# Substitutions in a nanobody against a DUF982 protein

The target is a DUF982 domain-containing protein, or one domain of it.

Target sequence: MENGPDKGFQQPVVISLDQGGEPIAVRNTRQATDLLLTQWPARRGPRHRDAVDACLKVLDGHRSTVDARNAFIEAAEEAGILVGESAH

Starting nanobody, numbered sequentially along the chain: QVQLVETGGGLVQPGGSLKLSCAASGSGLRILGMGWYRQAPGKQRELVATMLYAGSIVSEDSVKGRFTISRDNAKNTVYLQMNSLKPEDTAVYYCNAQILEDLVEDYWGQGTQVTVSS

Computed backbone of the complex, before any changes:
Amino acid sequence: MENGPDKGFQQPVVISLDQGGEPIAVRNTRQATDLLLTQWPARRGPRHRDAVDACLKVLDGHRSTVDARNAFIEAAEEAGILVGESAH
Amino acid sequence: QVQLVETGGGLVQPGGSLKLSCAASGSGLRILGMGWYRQAPGKQRELVATMLYAGSIVSEDSVKGRFTISRDNAKNTVYLQMNSLKPEDTAVYYCNAQILEDLVEDYWGQGTQVTVSS
């Protein structure tokens, strides 16, 4: 029932929480959710809210990992921490 | 409208145990996570442990193996079992709830004092 490809992102999203810090490859919705809720920069805008909502819906089995990945990218851009997206 | 009610703090000897409880009350809550932070005198508030909506737990390394976070979703309540307490655990412990509203909002309890002293 809930065994689709939504456990992992089709391609990692790379972020850097601190300037000069080690990049983090975010590979799945659970990892993204943990980062959004516990390690995100102090400012939280509407893209952060949308990403949290999308990620939780994926974890509940109501949305695809593609949706969560796209929302996470937008949140990372909003926060200024997006480094890049990897092929694969 | 969100109220966090904390209980369980107190004075305990080193090696002792305490269990903190925090209940969130309010209508229509979409709780994203609940957990505990602490602030010692002259220090910044720091994360102790939090349990996220899907059950993931994030905690400080210094408390791993000694503190256990758990929850009762029917009561919107989170618990922190603190064992093997040390003087350096002395702090005001604050309950935190992250709630999904127009933005992701943090709510805080008033804090409960935990003192570990001979």

All structures and binding effects here are predictions from evaluating modelled interfaces, not measurements.

## L32K + Y53H

Q: What happens when the binder's Leu32 in CDR1 becomes lysine and Tyr53 in CDR2 becomes histidine?

A: The variant ranks worse, so the starting design remains the parent, the design on which substitutions are made. Neither sequence has a reliable placement on the target, leaving no contacts to explain the difference.

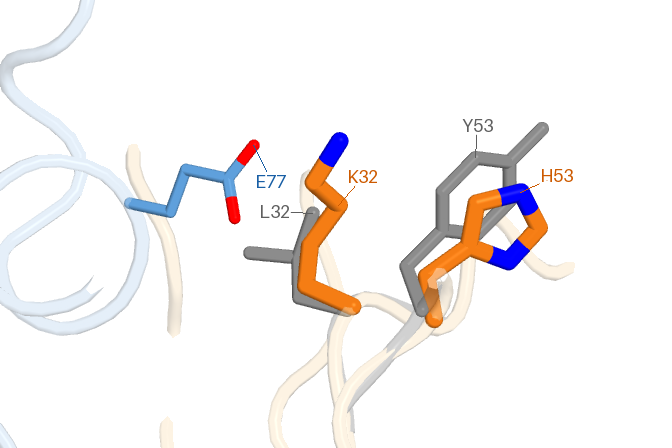
L32K + Y53H near target Glu77, with the old binder laid onto the new pose; old side chains are gray, new ones orange and target residues blue. Throughout, dashed lines are the polar contacts of just the one model drawn; the discussion ignores those that don't recur across predictions.

## S56W + L103Y

Q: How do aromatic rings fare in place of the binder's Ser56 in CDR2 and Leu103 in CDR3?

A: The calculation disfavors the pair. The binding position is still uncertain, so neither ring can be singled out, and the parent stays.

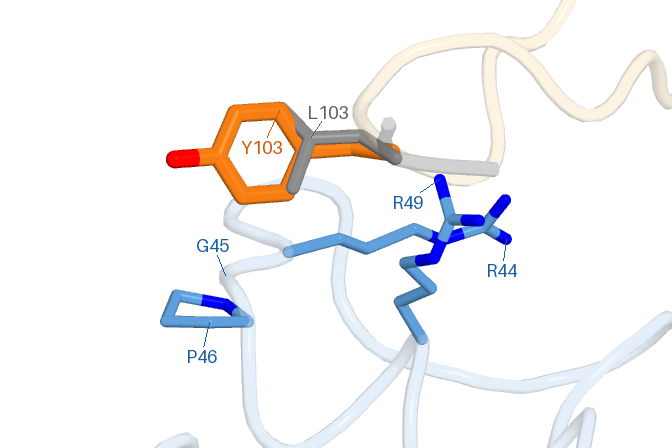
L103Y with target Arg44, Gly45, Pro46 and Arg49.

## Q98M

Q: What if the binder's Gln98 in CDR3 trades its amide for methionine's thioether?

A: Predicted binding is stronger, and Q98M is carried forward. A credible pose emerges, with Met98 against Leu37 on a target helix. A flexible, nonpolar side chain probably suits that leucine better than a polar amide does.

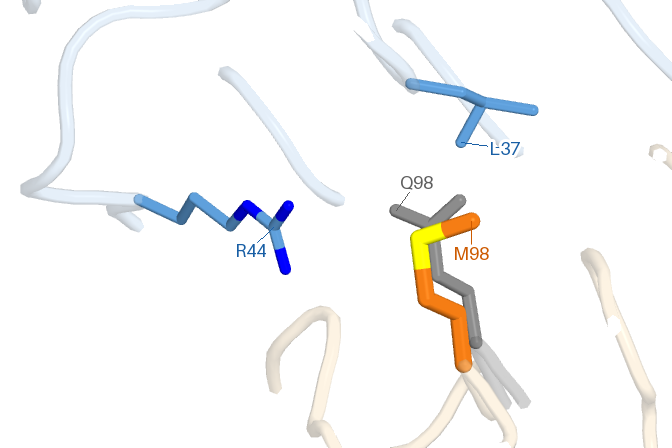
Q98M with target Leu37 and Arg44.

## M98R + L103G

Q: Within the binder's CDR3, what comes of arginine at 98 and glycine at 103?

A: The modelled interface deteriorates sharply, and the parent is kept. There, Met98 meets target Leu37 and Leu103 rests on target Gly45 and Pro46; the variant has no dependable pose. Putting charge beside a leucine could be costly, as could removing a nonpolar side chain.

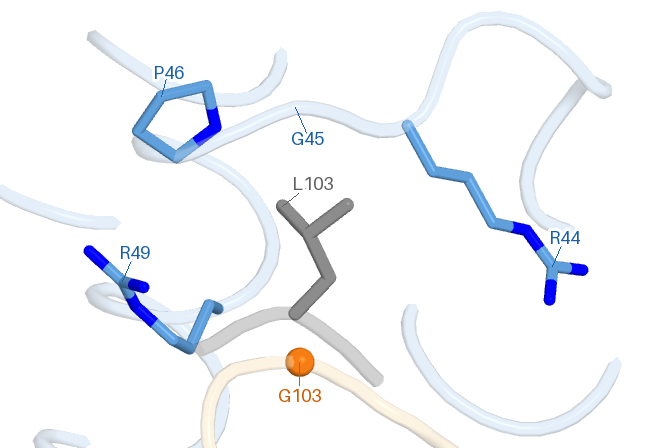
L103G with target Arg44, Gly45, Pro46 and Arg49.

## L100Q

Q: How does glutamine compare with the binder's Leu100 in CDR3?

A: Predicted binding is much weaker, so leucine stays. It lies against target Arg49, Val52 and Asp53, whereas the glutamine variant cannot be placed with confidence. Despite the charged neighbours, this spot seems to suit a hydrocarbon that covers the valine and the arginine's aliphatic stem.

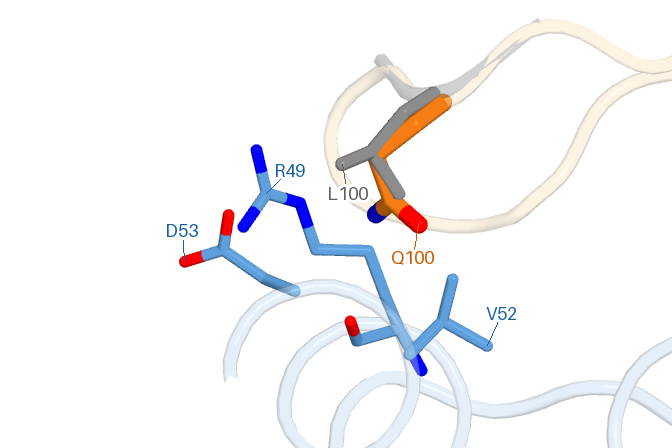
L100Q laid onto the parent's pose, with target Arg49, Val52 and Asp53.

## E101G

Q: What follows from replacing the binder's Glu101 in CDR3 with glycine?

A: The calculation favors it, and E101G joins the parent. Both residues hydrogen-bond to target Arg49 through the backbone, so that bond needs no glutamate side chain. Elsewhere, binder Ser56 gains a hydrogen bond to target Arg30. Glycine's flexibility may let the binder seat itself a little differently.

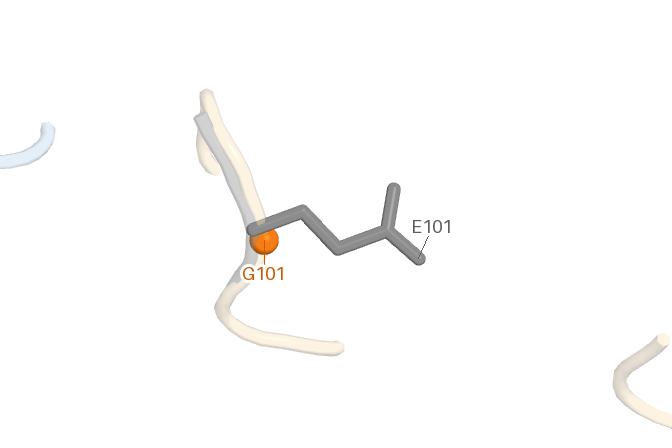
E101G, with no target residue near enough to be drawn.

## R30N + L52F

Q: What about asparagine for the binder's Arg30 in CDR1, together with phenylalanine for Leu52 in CDR2?

A: This variant ranks far worse and is set aside. In the parent, binder Arg30 forms a salt bridge with target Asp53 while lying near the like-charged Arg49, and Leu52 nestles against target Asp34, Leu37 and Thr38. The variant has no trustworthy pose, and this comparison cannot separate the two substitutions.

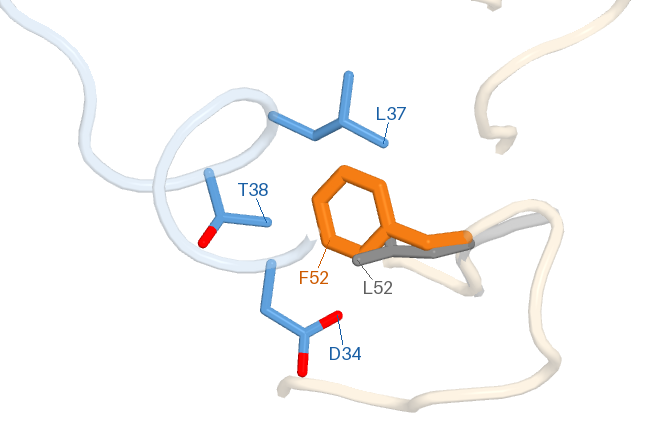
L52F laid onto the parent's pose, with target Asp34, Leu37 and Thr38.

## M98A

Q: How does the design respond when the binder's Met98 in CDR3 is shortened to alanine?

A: Predicted binding is greatly reduced, and methionine is retained. The pose that brings Met98 to target Leu37 becomes uncertain. Alanine is nonpolar too, so length appears to matter as well as chemistry.

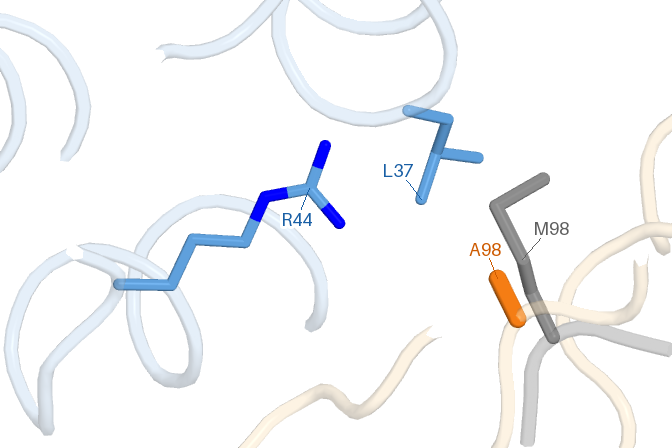
M98A with target Leu37 and Arg44.

## L100W

Q: And tryptophan in place of the binder's Leu100 in CDR3?

A: The calculation strongly disfavors it, so the parent stands. Leucine sits against target Arg49 and Asp53, but tryptophan yields no reliable pose. With both a polar amide and a bulky ring faring badly, the site probably selects for size as well as hydrophobicity.

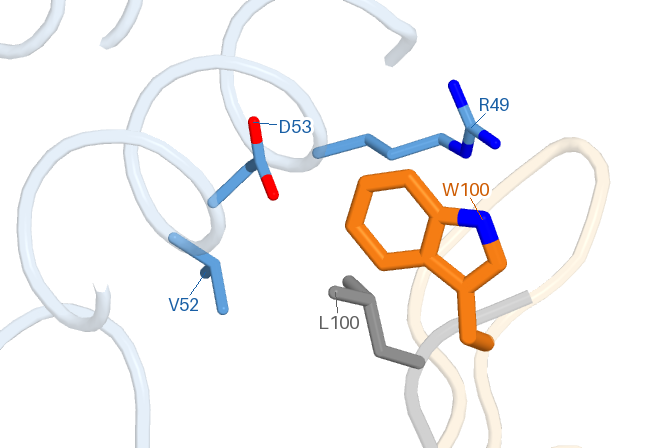
L100W with target Arg49, Val52 and Asp53.

## L32V + A54T

Q: What do two branched residues do, valine for the binder's Leu32 in CDR1 and threonine for Ala54 in CDR2?

A: The modelled interface improves, and both are carried forward. Val32 keeps leucine's contact with target Leu37 and exchanges target Val52 for Leu56. Thr54 retains alanine's backbone hydrogen bond to target Arg30, packs against that arginine and Thr33, and adds a hydrogen bond to target Asp34. Threonine's methyl and hydroxyl plausibly suit this mixed surface, though either substitution could supply the gain.

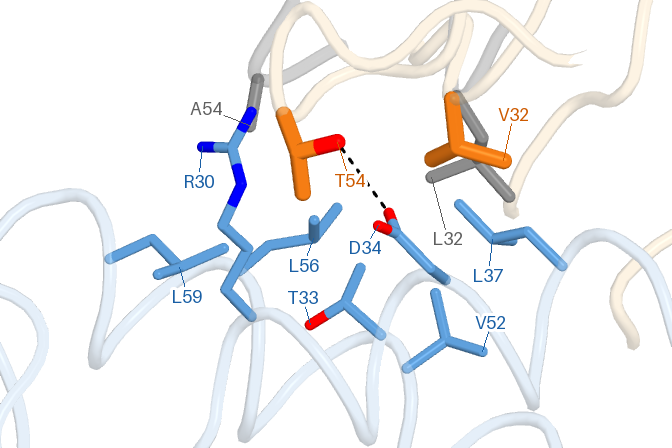
L32V + A54T with target Arg30, Thr33, Asp34, Leu37, Val52 and Leu56.

## V32I + L100I + D102S

Q: How does the binder fare with isoleucine at both Val32 in CDR1 and Leu100 in CDR3, plus serine for nearby Asp102?

A: Predicted binding is far weaker, and none is kept. Ile32 holds target Leu56 but loses Leu37, while Ile100 holds target Arg49 and Asp53 but loses Val52. Asp102 only grazes target Arg49, and Ser102 grazes it and Pro46. Binder Tyr53 also loses its hydrogen bond to target Asp60. The thinner packing suggests that shape matters even among similar hydrocarbons, but no single cause is isolated.

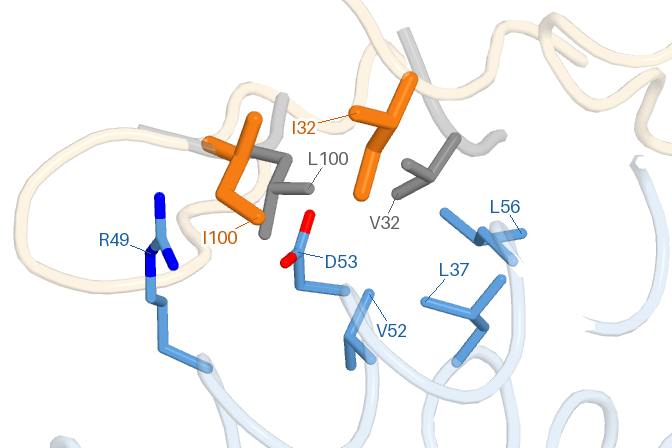
V32I and L100I with target Leu37, Arg49, Val52, Asp53 and Leu56.

## L52F

Q: What does phenylalanine do by itself at the binder's Leu52 in CDR2?

A: It ranks far worse, so leucine remains. The fit against target Asp34, Leu37 and Thr38 gives way to an uncertain pose, perhaps because the rigid ring is too large for that stretch of helix. This substitution could therefore account for the earlier R30N + L52F result, although the parent has since changed.

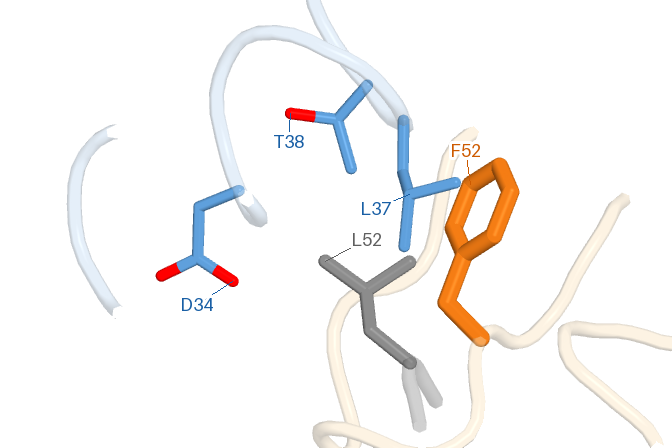
L52F with target Asp34, Leu37 and Thr38.

## L52P + M98K

Q: What is the effect of proline at the binder's Leu52 in CDR2 with lysine at Met98 in CDR3?

A: The pair is heavily disfavored by the calculation and is dropped. Pro52 still touches target Leu37 but no longer Asp34 or Thr38. Lys98 gives up methionine's contact with Leu37 and brings a positive charge close to Arg44 in a target loop. Lost packing and repulsion may both contribute.

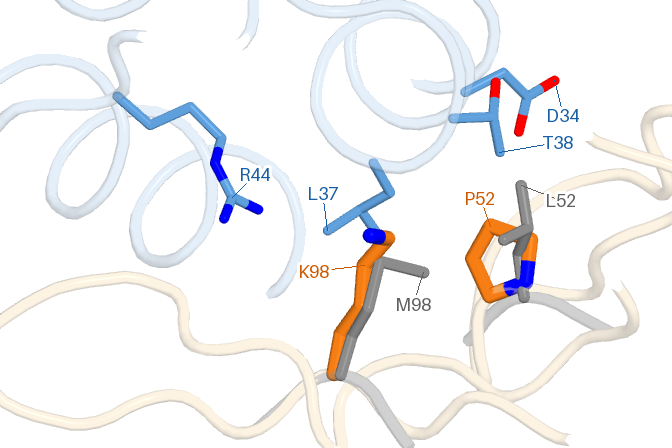
L52P + M98K with target Asp34, Leu37, Thr38 and Arg44.

## D106P

Q: Further along CDR3, what if the binder's Asp106 becomes proline?

A: Predicted binding is reduced, and aspartate stays. It forms a salt bridge with target Arg44, while proline makes no consistent contact. Losing the charge pair is a plausible cause, as is proline's constraint on the backbone.

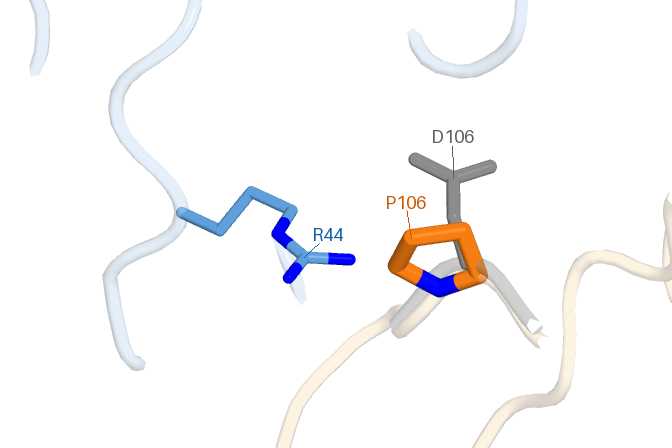
D106P with target Arg44.

## T54Q

Q: How does glutamine, another polar residue, compare with the binder's Thr54 in CDR2?

A: The modelled interface deteriorates greatly, so threonine is kept. Its hydrogen bonds to target Arg30 and Asp34 vanish, along with its packing on Arg30 and Thr33, and Gln54 lies against target Leu59 instead. Since alanine also makes the backbone bond, the site seems to need a short side chain.

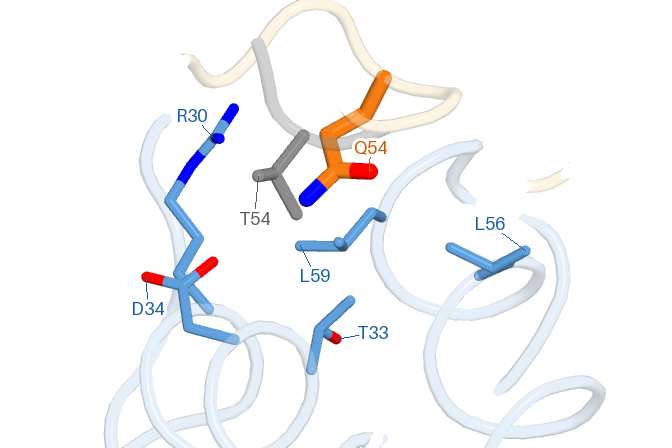
T54Q with target Arg30, Thr33, Asp34, Leu56 and Leu59.

## R30T

Q: What happens when the binder's Arg30 in CDR1 becomes a small, neutral threonine?

A: Predicted binding is essentially unchanged, and the parent keeps arginine. Thr30 merely brushes target Leu56, giving up the salt bridge to target Asp53 but also escaping the like charge of Arg49. The two effects may roughly cancel.

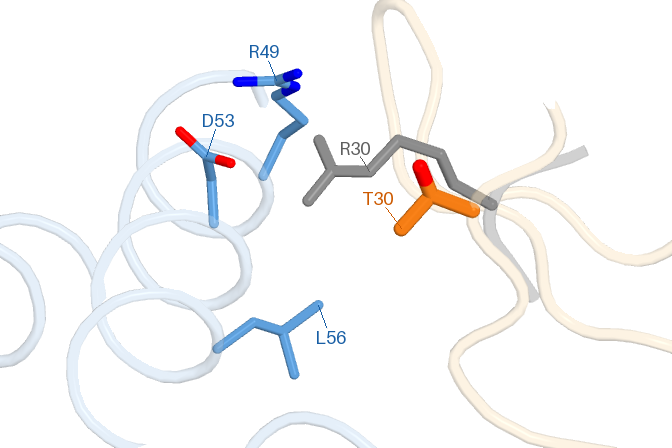
R30T with target Arg49, Asp53 and Leu56.

## S56T + D102E + L103M

Q: What comes of three conservative changes to the binder: Ser56 to threonine in CDR2, and Asp102 to glutamate and Leu103 to methionine in CDR3?

A: Predicted binding is improved, and all three enter the parent. Ser56 by now hydrogen-bonds to target Asp34; Thr56 keeps that bond and adds packing there. Glu102, like aspartate, only skims target Arg49. Met103 leaves target Gly45 and Pro46 for glancing contact with Arg44 and Arg49. Binder Tyr53 gains packing on target Leu59, while binder Asp106 loses its salt bridge to Arg44. Closer CDR2 packing may outweigh the losses, but the credit cannot be divided.

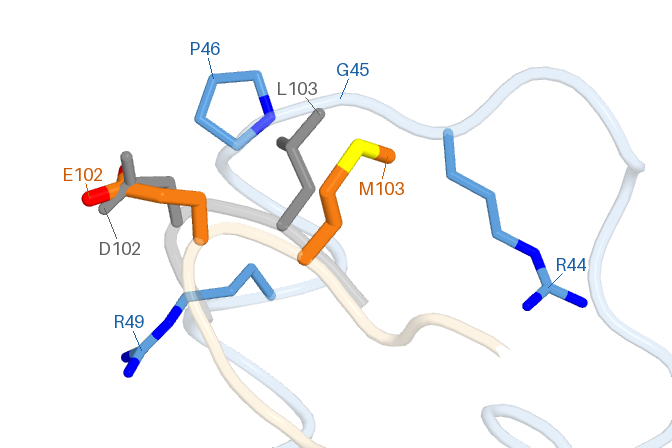
D102E and L103M with target Arg44, Gly45, Pro46 and Arg49.

## R30E + Y53W

Q: How does the binder respond to glutamate for Arg30 in CDR1 and tryptophan for Tyr53 in CDR2?

A: The variant ranks much worse, and the parent stands. Glu30 loses the salt bridge to target Asp53 and scarcely reaches Arg49. Tyr53 lies on target Leu56 and Leu59 and hydrogen-bonds to Asp60, whereas Trp53 only rests against Asp60.

Other contacts shift: binder Val32 trades target Leu37 for Val52, binder Leu52 loses Asp34 and Thr38, Thr54 gains Leu59, and Met98 regains a contact with Leu37 that the parent now lacks. Because R30T is tolerated, losing tyrosine's fit is a reasonable suspect, though a negative charge at 30 could also hurt.

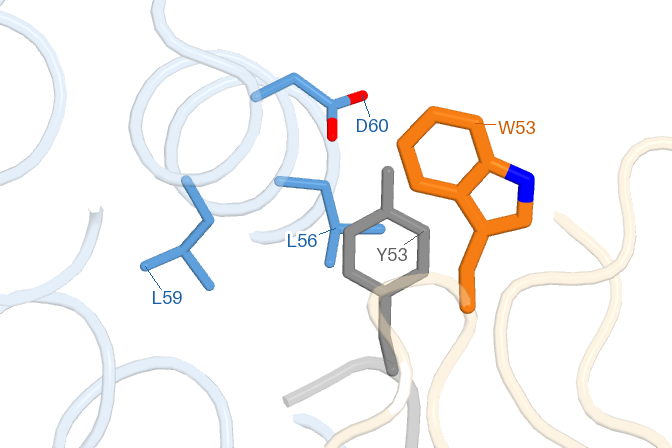
Y53W with target Leu56, Leu59 and Asp60.

## T56P

Q: What does proline do in place of the binder's Thr56 in CDR2?

A: Predicted binding is much weaker, so threonine stays. Its hydrogen bond and packing with target Asp34 are replaced by a pose too uncertain to read. Proline lacks the hydroxyl shared by serine and threonine, has no backbone NH, and may distort the loop.

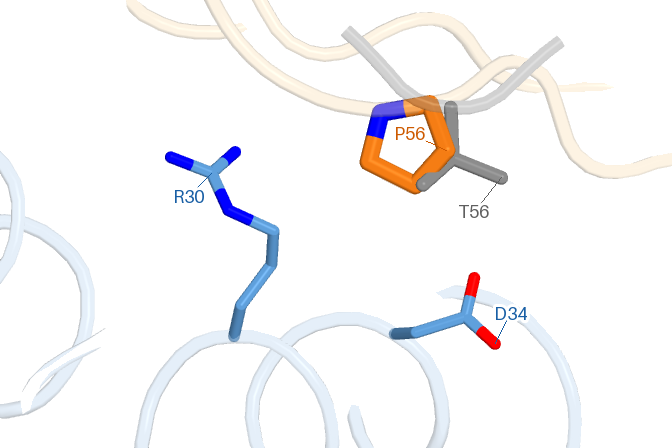
T56P with target Arg30 and Asp34.

## The final design

The best design carries L32V + A54T + S56T + Q98M + E101G + D102E + L103M. It ranks far better than the start and has a confidently predicted interface.

Final sequence: QVQLVETGGGLVQPGGSLKLSCAASGSGLRIVGMGWYRQAPGKQRELVATMLYTGTIVSEDSVKGRFTISRDNAKNTVYLQMNSLKPEDTAVYYCNAMILGEMVEDYWGQGTQVTVSS

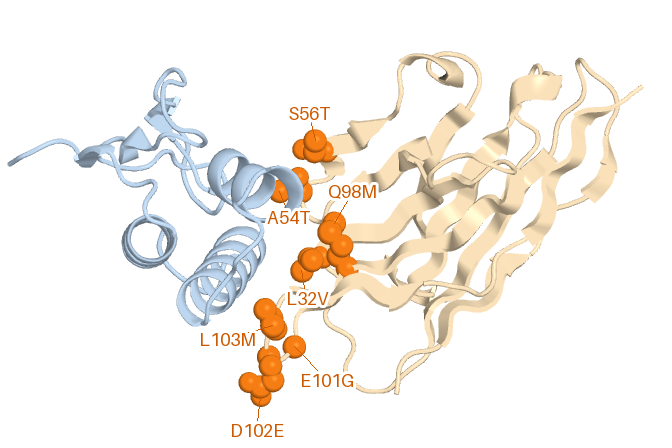
The whole final complex, with the target pale blue, the binder pale orange and side chains that differ from the start as orange spheres.

## What this target wants from a binder

The predictions favor moderately sized aliphatic side chains against the target's helices. Binder Val32 meets Leu37 and Leu56, Leu52 covers Asp34, Leu37 and Thr38, and Leu100 lies on Arg49, Val52 and Asp53. Binder Val104, never varied, adds packing on Leu37, His48 and Val52. Methionine is preferred at 98, although its contact with Leu37 does not persist in the final model.

Around this patch, the models favor short hydroxyl-bearing residues at binder positions 54 and 56, both bonding to target Asp34, and Tyr53 spanning target Leu56, Leu59 and Asp60. Backbone bonds link Thr54 to target Arg30 and Gly101 to target Arg49. Salt bridges appear less decisive: binder Arg30 is replaceable by threonine, and the final design does without the bridge from Asp106.

The calculations argue against large rings at binder positions 52 and 100, glutamine at 54 or 100, alanine at 98, and proline at 56 or 106. Positive charge at 98 and replacements for Tyr53 also look unpromising, though these appear only alongside other substitutions.